# Antibody Fv variants against a DUF3768 domain-containing protein

Target, a DUF3768 domain-containing protein from a Pelagibius species: MTTTAQTDCGESGTNGATEAMRRVSIIGKQNDRYRSTLNGDAEIKGKIVTTPGIRENGPDFLMAALRAVRDFKEFSSDNDPYNEHEFGSVEVMGIKIFWKIDIYDAAYQYGSSKPADPSQSRRVLTLMLPIEY

Starting Fv, with heavy (HC) and light (LC) chains each numbered sequentially: VH: EVQLQESGPSLVKPSQTLSLTCSVTGDSVRRNGWSWIRKFPGNKLEYMGYIFIDGETYYHPSLKSRISITRDTSKNQHYLQLSSVTTEDTATYYCANTNRDYWGEGTLVTVSA VL: DIVLTQSPATLSVTPGDSVSLSCRASQSVGDLLHWYQQKSHESPRLLIKYASERMSGIPSRFSGSGSGTDFTLSINSVETEDFGMYFCQQISANLATFGGGTKLEIK

Folding the sequences together gives this model.
């Protein structure tokens, strides 16, 4: 489980708050690397999963969805309140889809206890229809 | 453990607005989509509508002119409003995320003069 | 827009019987069809996702089959706790819809 920074982060003189913000920045950057390479990063390992709703729209749609997710940059405080870049919404060929990244331990059994450590973490990027979320 | 609890009036008069609250514990209202489903006398289920994680809503066409689903992520709640009710709106109302098998206990709302 | 027709409306059986419940869609929904059970005074419970994927904790006597427009929920050797309502649900459109339900009751 990621212990992401909450929006009530303090300002000056706060070593705990600064470390939490640094950890969130690392996780977000790792999520971006994982997603923008579509599981092609040598260090940030995982797998990509598509739901039946995504696949039922056919192979051209699937490829367009993967490209849109790879290229996604539309994070805001409304859709990314923890700045971990772990979720997004994008329209593909007239159909809204969601994507998300979950960070597991190396065996894909439980949430990672050290999500910022790539050697102990595995990412699962899931593409889905909104109704499937 | 995720728990959903419906709350609101059990008796509503015709032409009034039915307002229900779903309180969620164990998961975040912001991080999930949420639906309202009702079960009529006679055991028919109706999927009334859905509010997606990004706040966009989709409603059953027969209800679109009188339904509103909203949320308050700071209170971890989501809401159903159904205006201009008639006796045909008498049903047990559930808040849910059906894909995750999250269901409230349901609340019986009777519309009667 | 998508209509799900469940049949039969009522199925009366003796514990130990094996049964099949039908759900037919007015247009193809691919595999995007779920099955729910609802016992008296309980909330619905998801049994089968995506036509055939049994949920964790659901007994193996429940199985789902079909794709496109014709779907079947099978219960091998009905047990007394299985009596209640069964609903199919499609999620292929922006708004999910339920079938009319099949009541499974003791003969």
């Amino acid at each position: 489980m990621t212990t992401t920074a909450q929006t009530d982060c303090g300002e000056s003189g706060t070593n705990g708050a600064t470390e939490a913000m640094r950890r969130v920045s690392i996780i977000g950057k790792q999520n971006d690397r994982y997603r923008s390479t579509l599981n092609g990063d040598a260090e940030i390992k995982g797998k990509i999963v598509t739901t039946p709703g995504i696949r039922e729209n056919g192979p051209d749609f699937l490829m367009a969805a993967l490209r849109a997710v790879r290229d996604f940059k539309e994070f805001s405080s409304d859709n990314d309140p923890y700045n971990e870049h772990e979720f997004g919404s994008v329209e593909v060929m007239g159909i809204k889809i969601f994507w998300k990244i979950d960070i597991y331990d190396a065996a894909y059994q439980y949430g990672s206890s050290k999500p910022a450590d790539p050697s102990q973490s595995r990412r699962v990027l899931t593409l889905m229809l909104p109704i499937e979320y | 453990e995720v728990q959903l609890q419906e709350s609101g009036p059990s008796l509503v008069k015709p032409s009034q607005t039915l307002s229900l609250t779903c309180s969620v514990t164990g998961d975040s209202v912001r991080r999930n989509g949420w639906s309202w489903i009702r079960k009529f006398p006679g055991n028919k289920l109706e999927y009334m509508g859905y509010i997606f994680i990004d706040g966009e809503t989709y409603y059953h066409p027969s209800l679109k002119s009188r339904i509103s689903i909203t949320r308050d992520t700071s209170k971890n709640q989501h809401y159903l409003q159904l205006s201009s009710v008639t006796t045909e709106d008498t049903a047990t109302y559930y808040c849910a995320n059906t894909n995750r098998d999250y269901w409230g206990e349901g609340t019986l709302v009777t519309v009667s003069a | 827009d998508i209509v799900l027709t469940q049949s039969p409306a009522t199925l009366s059986v003796t514990p130990g019987d094996s049964v099949s419940l039908s759900c037919r869609a007015s247009q193809s929904v691919g595999d995007l069809l779920h099955w729910y059970q609802q016992k008296s005074h309980e909330s619905p419970r998801l049994l089968i996702k995506y036509a055939s994927e049994r949920m964790s904790g659901i007994p193996s006597r429940f199985s789902g089959s079909g794709s496109g427009t014709d779907f079947t929920l099978s219960i091998n050797s009905v047990e007394t706790e299985d009596f209640g309502m069964y609903f199919c649900q499609q999620i292929s459109a922006n708004l999910a819809t339920f079938g009319g339900g099949t009541k499974l009751e003791i003969k």

All structures and binding outcomes were computed predictions, not laboratory measurements.

## HC N to S at position 97, LC L to N at position 32

Predicted binding after these changes was weaker, and the starting design remained the parent. HC N97 had only grazed target Y133, whereas LC L32 had rested against target P52, G53 and E56. The variant could not be placed reliably, so lost leucine packing was only a possible cause.

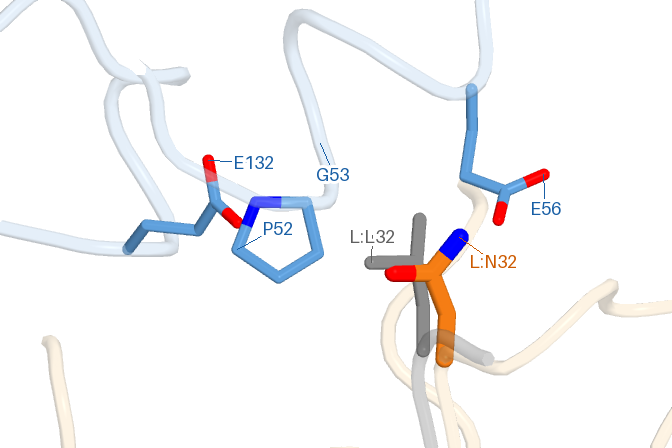
LC L to N at position 32, overlaid on the parent's pose, with the old side chain gray, the new one orange and target P52, G53 and E56 blue. These views use one predicted model apiece and draw its polar contacts as dashes; some don't hold up in repeat predictions, and the text doesn't count them.

## HC R to Y at position 100, LC L to K at position 32

This pair appeared to compromise predicted binding and was dropped. It removed the positive charge of HC R100 near target K100, but also put a charge where LC L32 had packed. No dependable pose emerged, and although both variants lacking that leucine fell behind, neither isolated it.

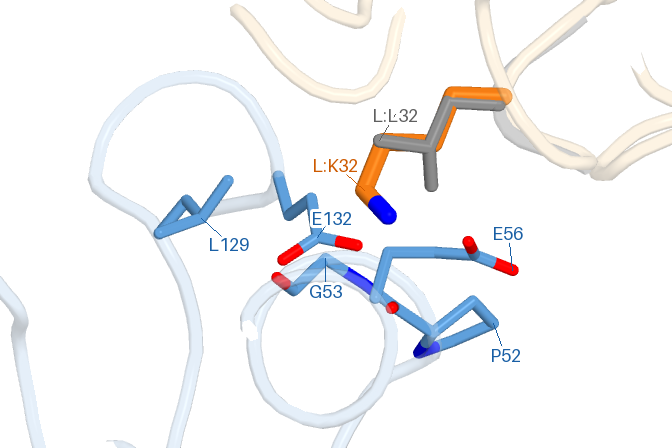
LC L to K at position 32, overlaid on the parent's pose beside target P52, G53 and E56.

## LC D to S at position 31

The serine form was predicted to perform far better than the parent and replaced it. In CDR-L1, LC D31 had sat close to target E56, acid beside acid. Serine formed two hydrogen bonds with that glutamate, one involving backbone. Trading repulsion for hydrogen bonding probably explained the gain, which came even though HC D54 lost contact with target F98.

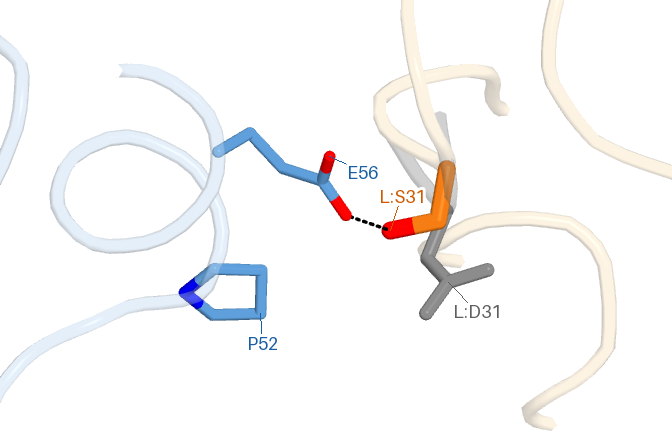
LC D to S at position 31, with target P52 and E56.

## HC F to A at position 52

With alanine here, modelled binding improved over the parent, and the change was kept. Both residues packed against target F98, and nearby HC D54 regained its own contact with that ring. The smaller side chain may have let CDR-H2 settle more comfortably.

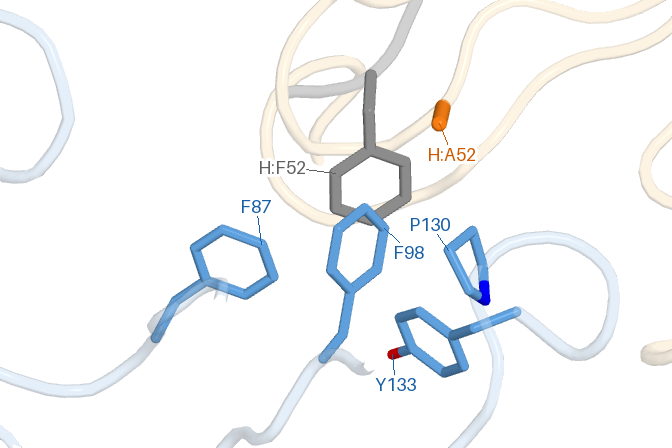
HC F to A at position 52, with target F87, F98 and P130.

## HC R to P at position 31, LC I to Y at position 91

Computed binding after these changes was weaker, so the parent stood. At HC position 31, both arginine and proline just brushed target Y133, while both residues at LC position 91 lay against target I131. These contacts did not explain the decline.

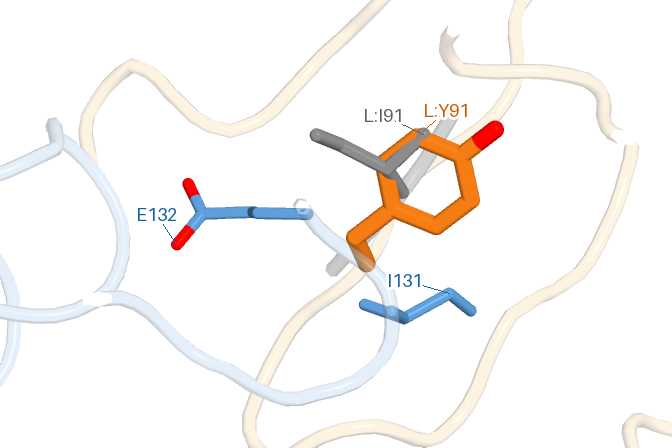
LC I to Y at position 91, with target I131 and E132.

## LC Y to M at position 50, LC L to W at position 95

In the prediction, these changes appeared to impair binding, and neither was kept. Methionine preserved the packing of LC Y50 against target P52 but lost its hydrogen bond to target E132. LC W95 skimmed target I131, where leucine had made no lasting contact, and LC N94 newly reached target P130 and the K96 backbone. Losing the tyrosine hydroxyl may have outweighed these additions, though the tryptophan's bulk could also have mattered.

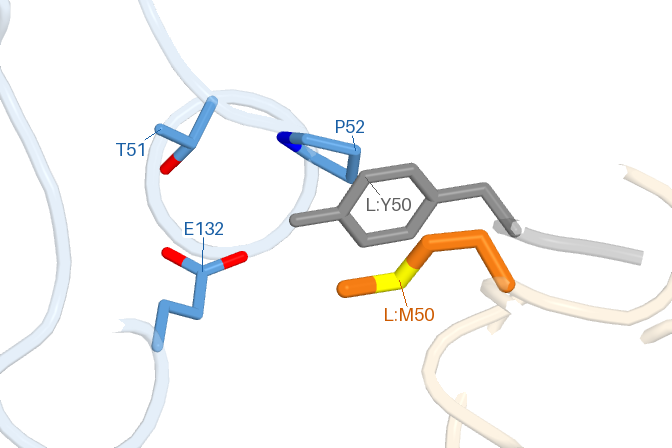
LC Y to M at position 50, with target T51, P52 and E132.

## HC Y to H at position 50, LC L to Y at position 95

This form was predicted to perform worse than the parent and was set aside. HC Y50 had packed against target I131, whereas histidine only grazed target P130, I131 and Y133. LC Y95 scarcely reached target I131, and HC N99 gained a hydrogen bond to that residue's backbone. Looser cover of the hydrophobic isoleucine was a plausible cause, but the changes were not separated.

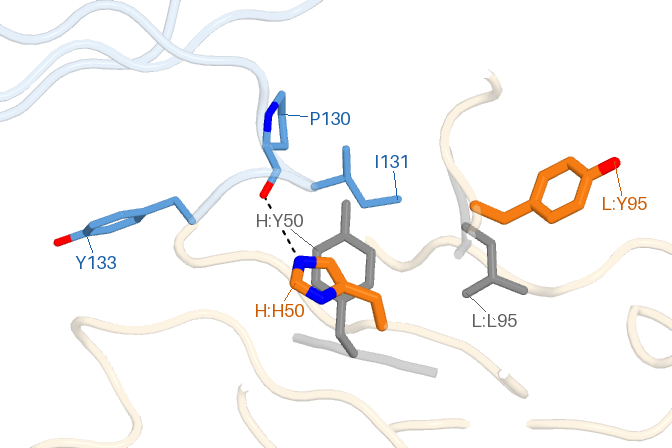
HC Y to H at position 50 and LC L to Y at position 95, with target P130, I131 and Y133.

## LC I to Y at position 91

With this change alone, modelled binding deteriorated, and the parent was retained. Isoleucine had packed against target I131. Tyrosine did too, and added packing and a hydrogen bond with target E132. The contacts thus left the loss unexplained, though the larger ring may have fitted less easily.

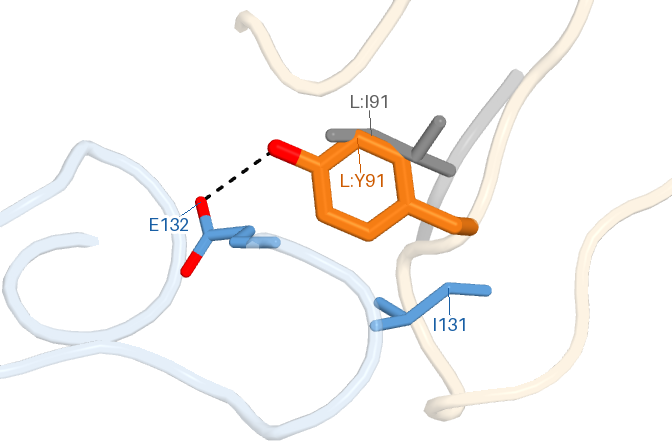
LC I to Y at position 91 as a single change, with target I131 and E132.

## HC D to S at position 54

Predicted binding after this change was much weaker, so aspartate stayed. HC D54 had formed a salt bridge with target K96 and leaned on target F98. The variant yielded no trustworthy pose, but neutral serine could not have supplied that charge pairing, the likely reason for the fall.

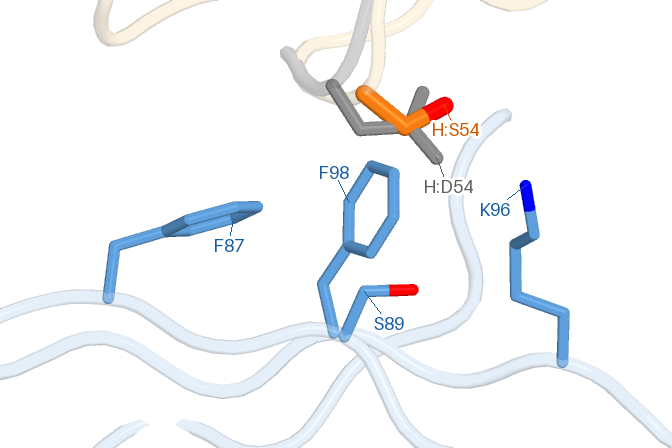
HC D to S at position 54, overlaid on the parent's pose beside target S89, K96 and F98.

## HC N to D at position 99, HC R to W at position 100

These CDR-H3 changes appeared to reduce computed binding and were discarded. HC N99 had packed against target E132 and hydrogen-bonded to its backbone, while aspartate hardly met it. At HC position 100, packing shifted from target Y133 to I131. HC T98 and LC N94 gained hydrogen bonds to the target backbone at Y133 and K96, respectively. Placing an acid beside target E132 may have hurt, although the tryptophan could not be ruled out.

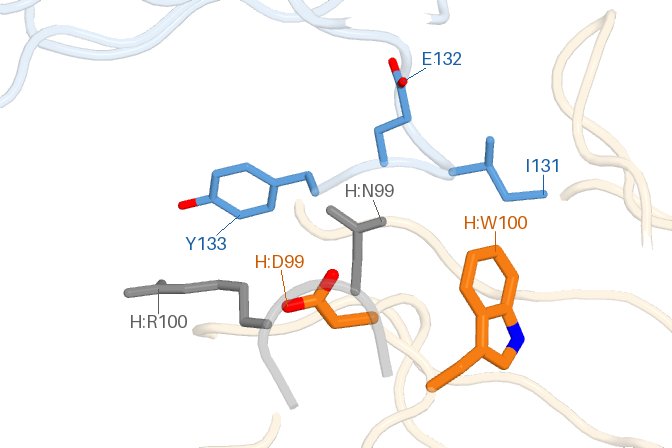
HC N to D at position 99 and R to W at position 100, with target I131, E132 and Y133.

## HC I to R at position 53, HC N to T at position 99

This form was predicted to perform far better than the parent, and both changes were carried forward. HC I53 had lain against target F87, F98 and Y133. Arginine kept the packing with target F87 and Y133, hydrogen-bonded to the latter and formed a salt bridge with target E86. Its long stem and charged tip seemed suited to aromatic rings bordered by an acid.

HC T99 exchanged asparagine's hydrogen bond to the target backbone at E132 for bonds at I131 and Y133, and packed against target E132 and Y133. HC D54 also gained packing and a hydrogen bond with target S89. Either change, or both, could have driven the gain.

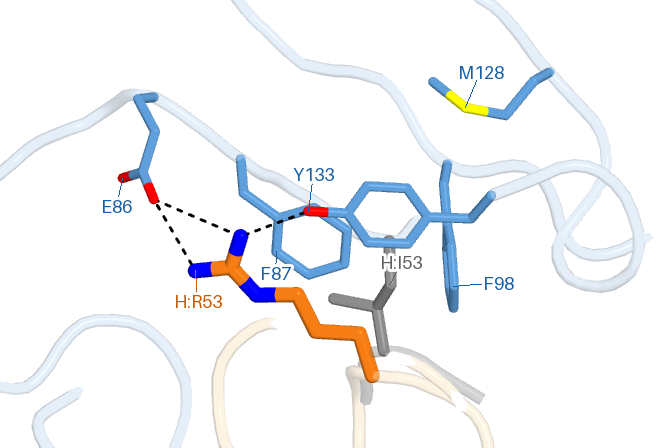
HC I to R at position 53, with target E86, F87, F98 and Y133.

## HC R to P at position 53, LC A to V at position 96

With this pair, modelled binding deteriorated sharply, and the parent stood. Proline packed against target F87, F98 and Y133 but lacked arginine's salt bridge and hydrogen bond. Valine met target I131 more fully than alanine had, and LC Y50 gained packing with target E132.

Elsewhere, HC R31 lost a salt bridge to target E84, HC Y50 its hydrogen bond to the target I131 backbone, and HC D54 its packing with target S89. The added packing apparently could not replace the lost polar contacts.

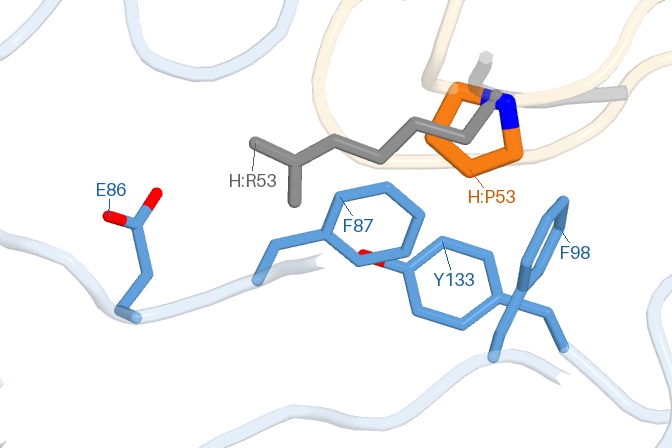
HC R to P at position 53, with target E86, F87, F98 and Y133.

## HC Y to N at position 58, LC S to Y at position 31

Computed binding after these changes was much weaker, and neither was adopted. HC Y58 had lightly touched target K96 and P130, while asparagine made no consistent contact. LC Y31 kept only the backbone hydrogen bond to target E56, suggesting that serine's short reach suited the site. HC R31, Y50 and D54 lost the same contacts as in the preceding variant, and neither change could be singled out.

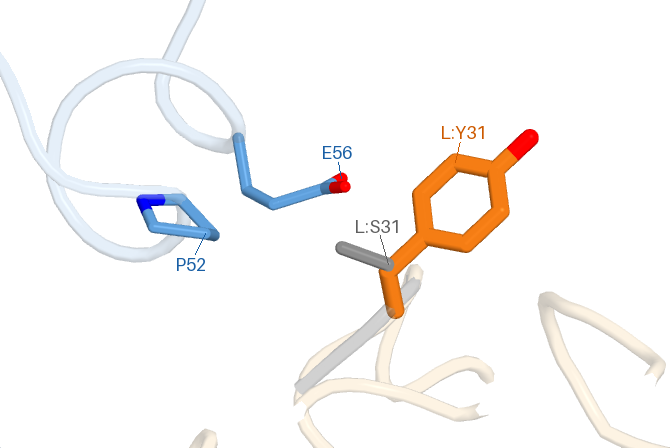
LC S to Y at position 31, with target P52 and E56.

## HC D to G at position 54

Glycine appeared to compromise predicted binding severely and was not kept. The aspartate's salt bridge to target K96, hydrogen bond to S89 and packing with S89 and F98 all vanished. HC R31 also lost its bridge to target E84 and HC T99 its hold on target Y133, while HC Y47 gained contact with target I131. Together with the serine variant, this pointed to a need for the carboxylate.

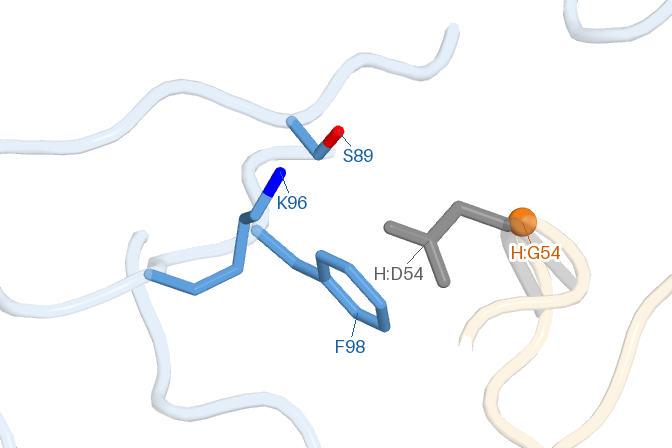
HC D to G at position 54, with target S89, K96 and F98.

## The combined changes

The best design combined LC D to S at position 31 with HC F to A at position 52, I to R at position 53 and N to T at position 99. Its interface was modelled with confidence, and it was predicted to bind far better than the starting Fv.

Final sequence: VH: EVQLQESGPSLVKPSQTLSLTCSVTGDSVRRNGWSWIRKFPGNKLEYMGYIARDGETYYHPSLKSRISITRDTSKNQHYLQLSSVTTEDTATYYCANTTRDYWGEGTLVTVSA VL: DIVLTQSPATLSVTPGDSVSLSCRASQSVGSLLHWYQQKSHESPRLLIKYASERMSGIPSRFSGSGSGTDFTLSINSVETEDFGMYFCQQISANLATFGGGTKLEIK

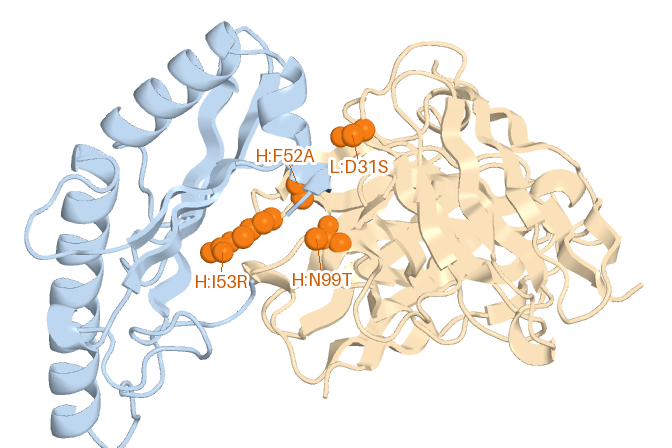
The whole final complex, with the target pale blue, the binder pale orange and the changed side chains as orange spheres.

In CDR-H2, the predictions favored a small residue at HC position 52, arginine at 53 for target E86 and the neighboring rings, and, most clearly, aspartate at 54 for target K96 and S89. Opposite target E56, they favored a small, neutral hydrogen-bond donor at LC position 31. Around target I131 to Y133, they favored isoleucine at LC position 91. Paired changes gave more tentative support to threonine at HC position 99, tyrosine at position 50 of both chains, and leucine at LC position 32 against target P52 and G53.

The predictions argued against removing the HC D54 charge, placing acids beside target E56 or possibly E132, and replacing LC I91 with a bulkier tyrosine.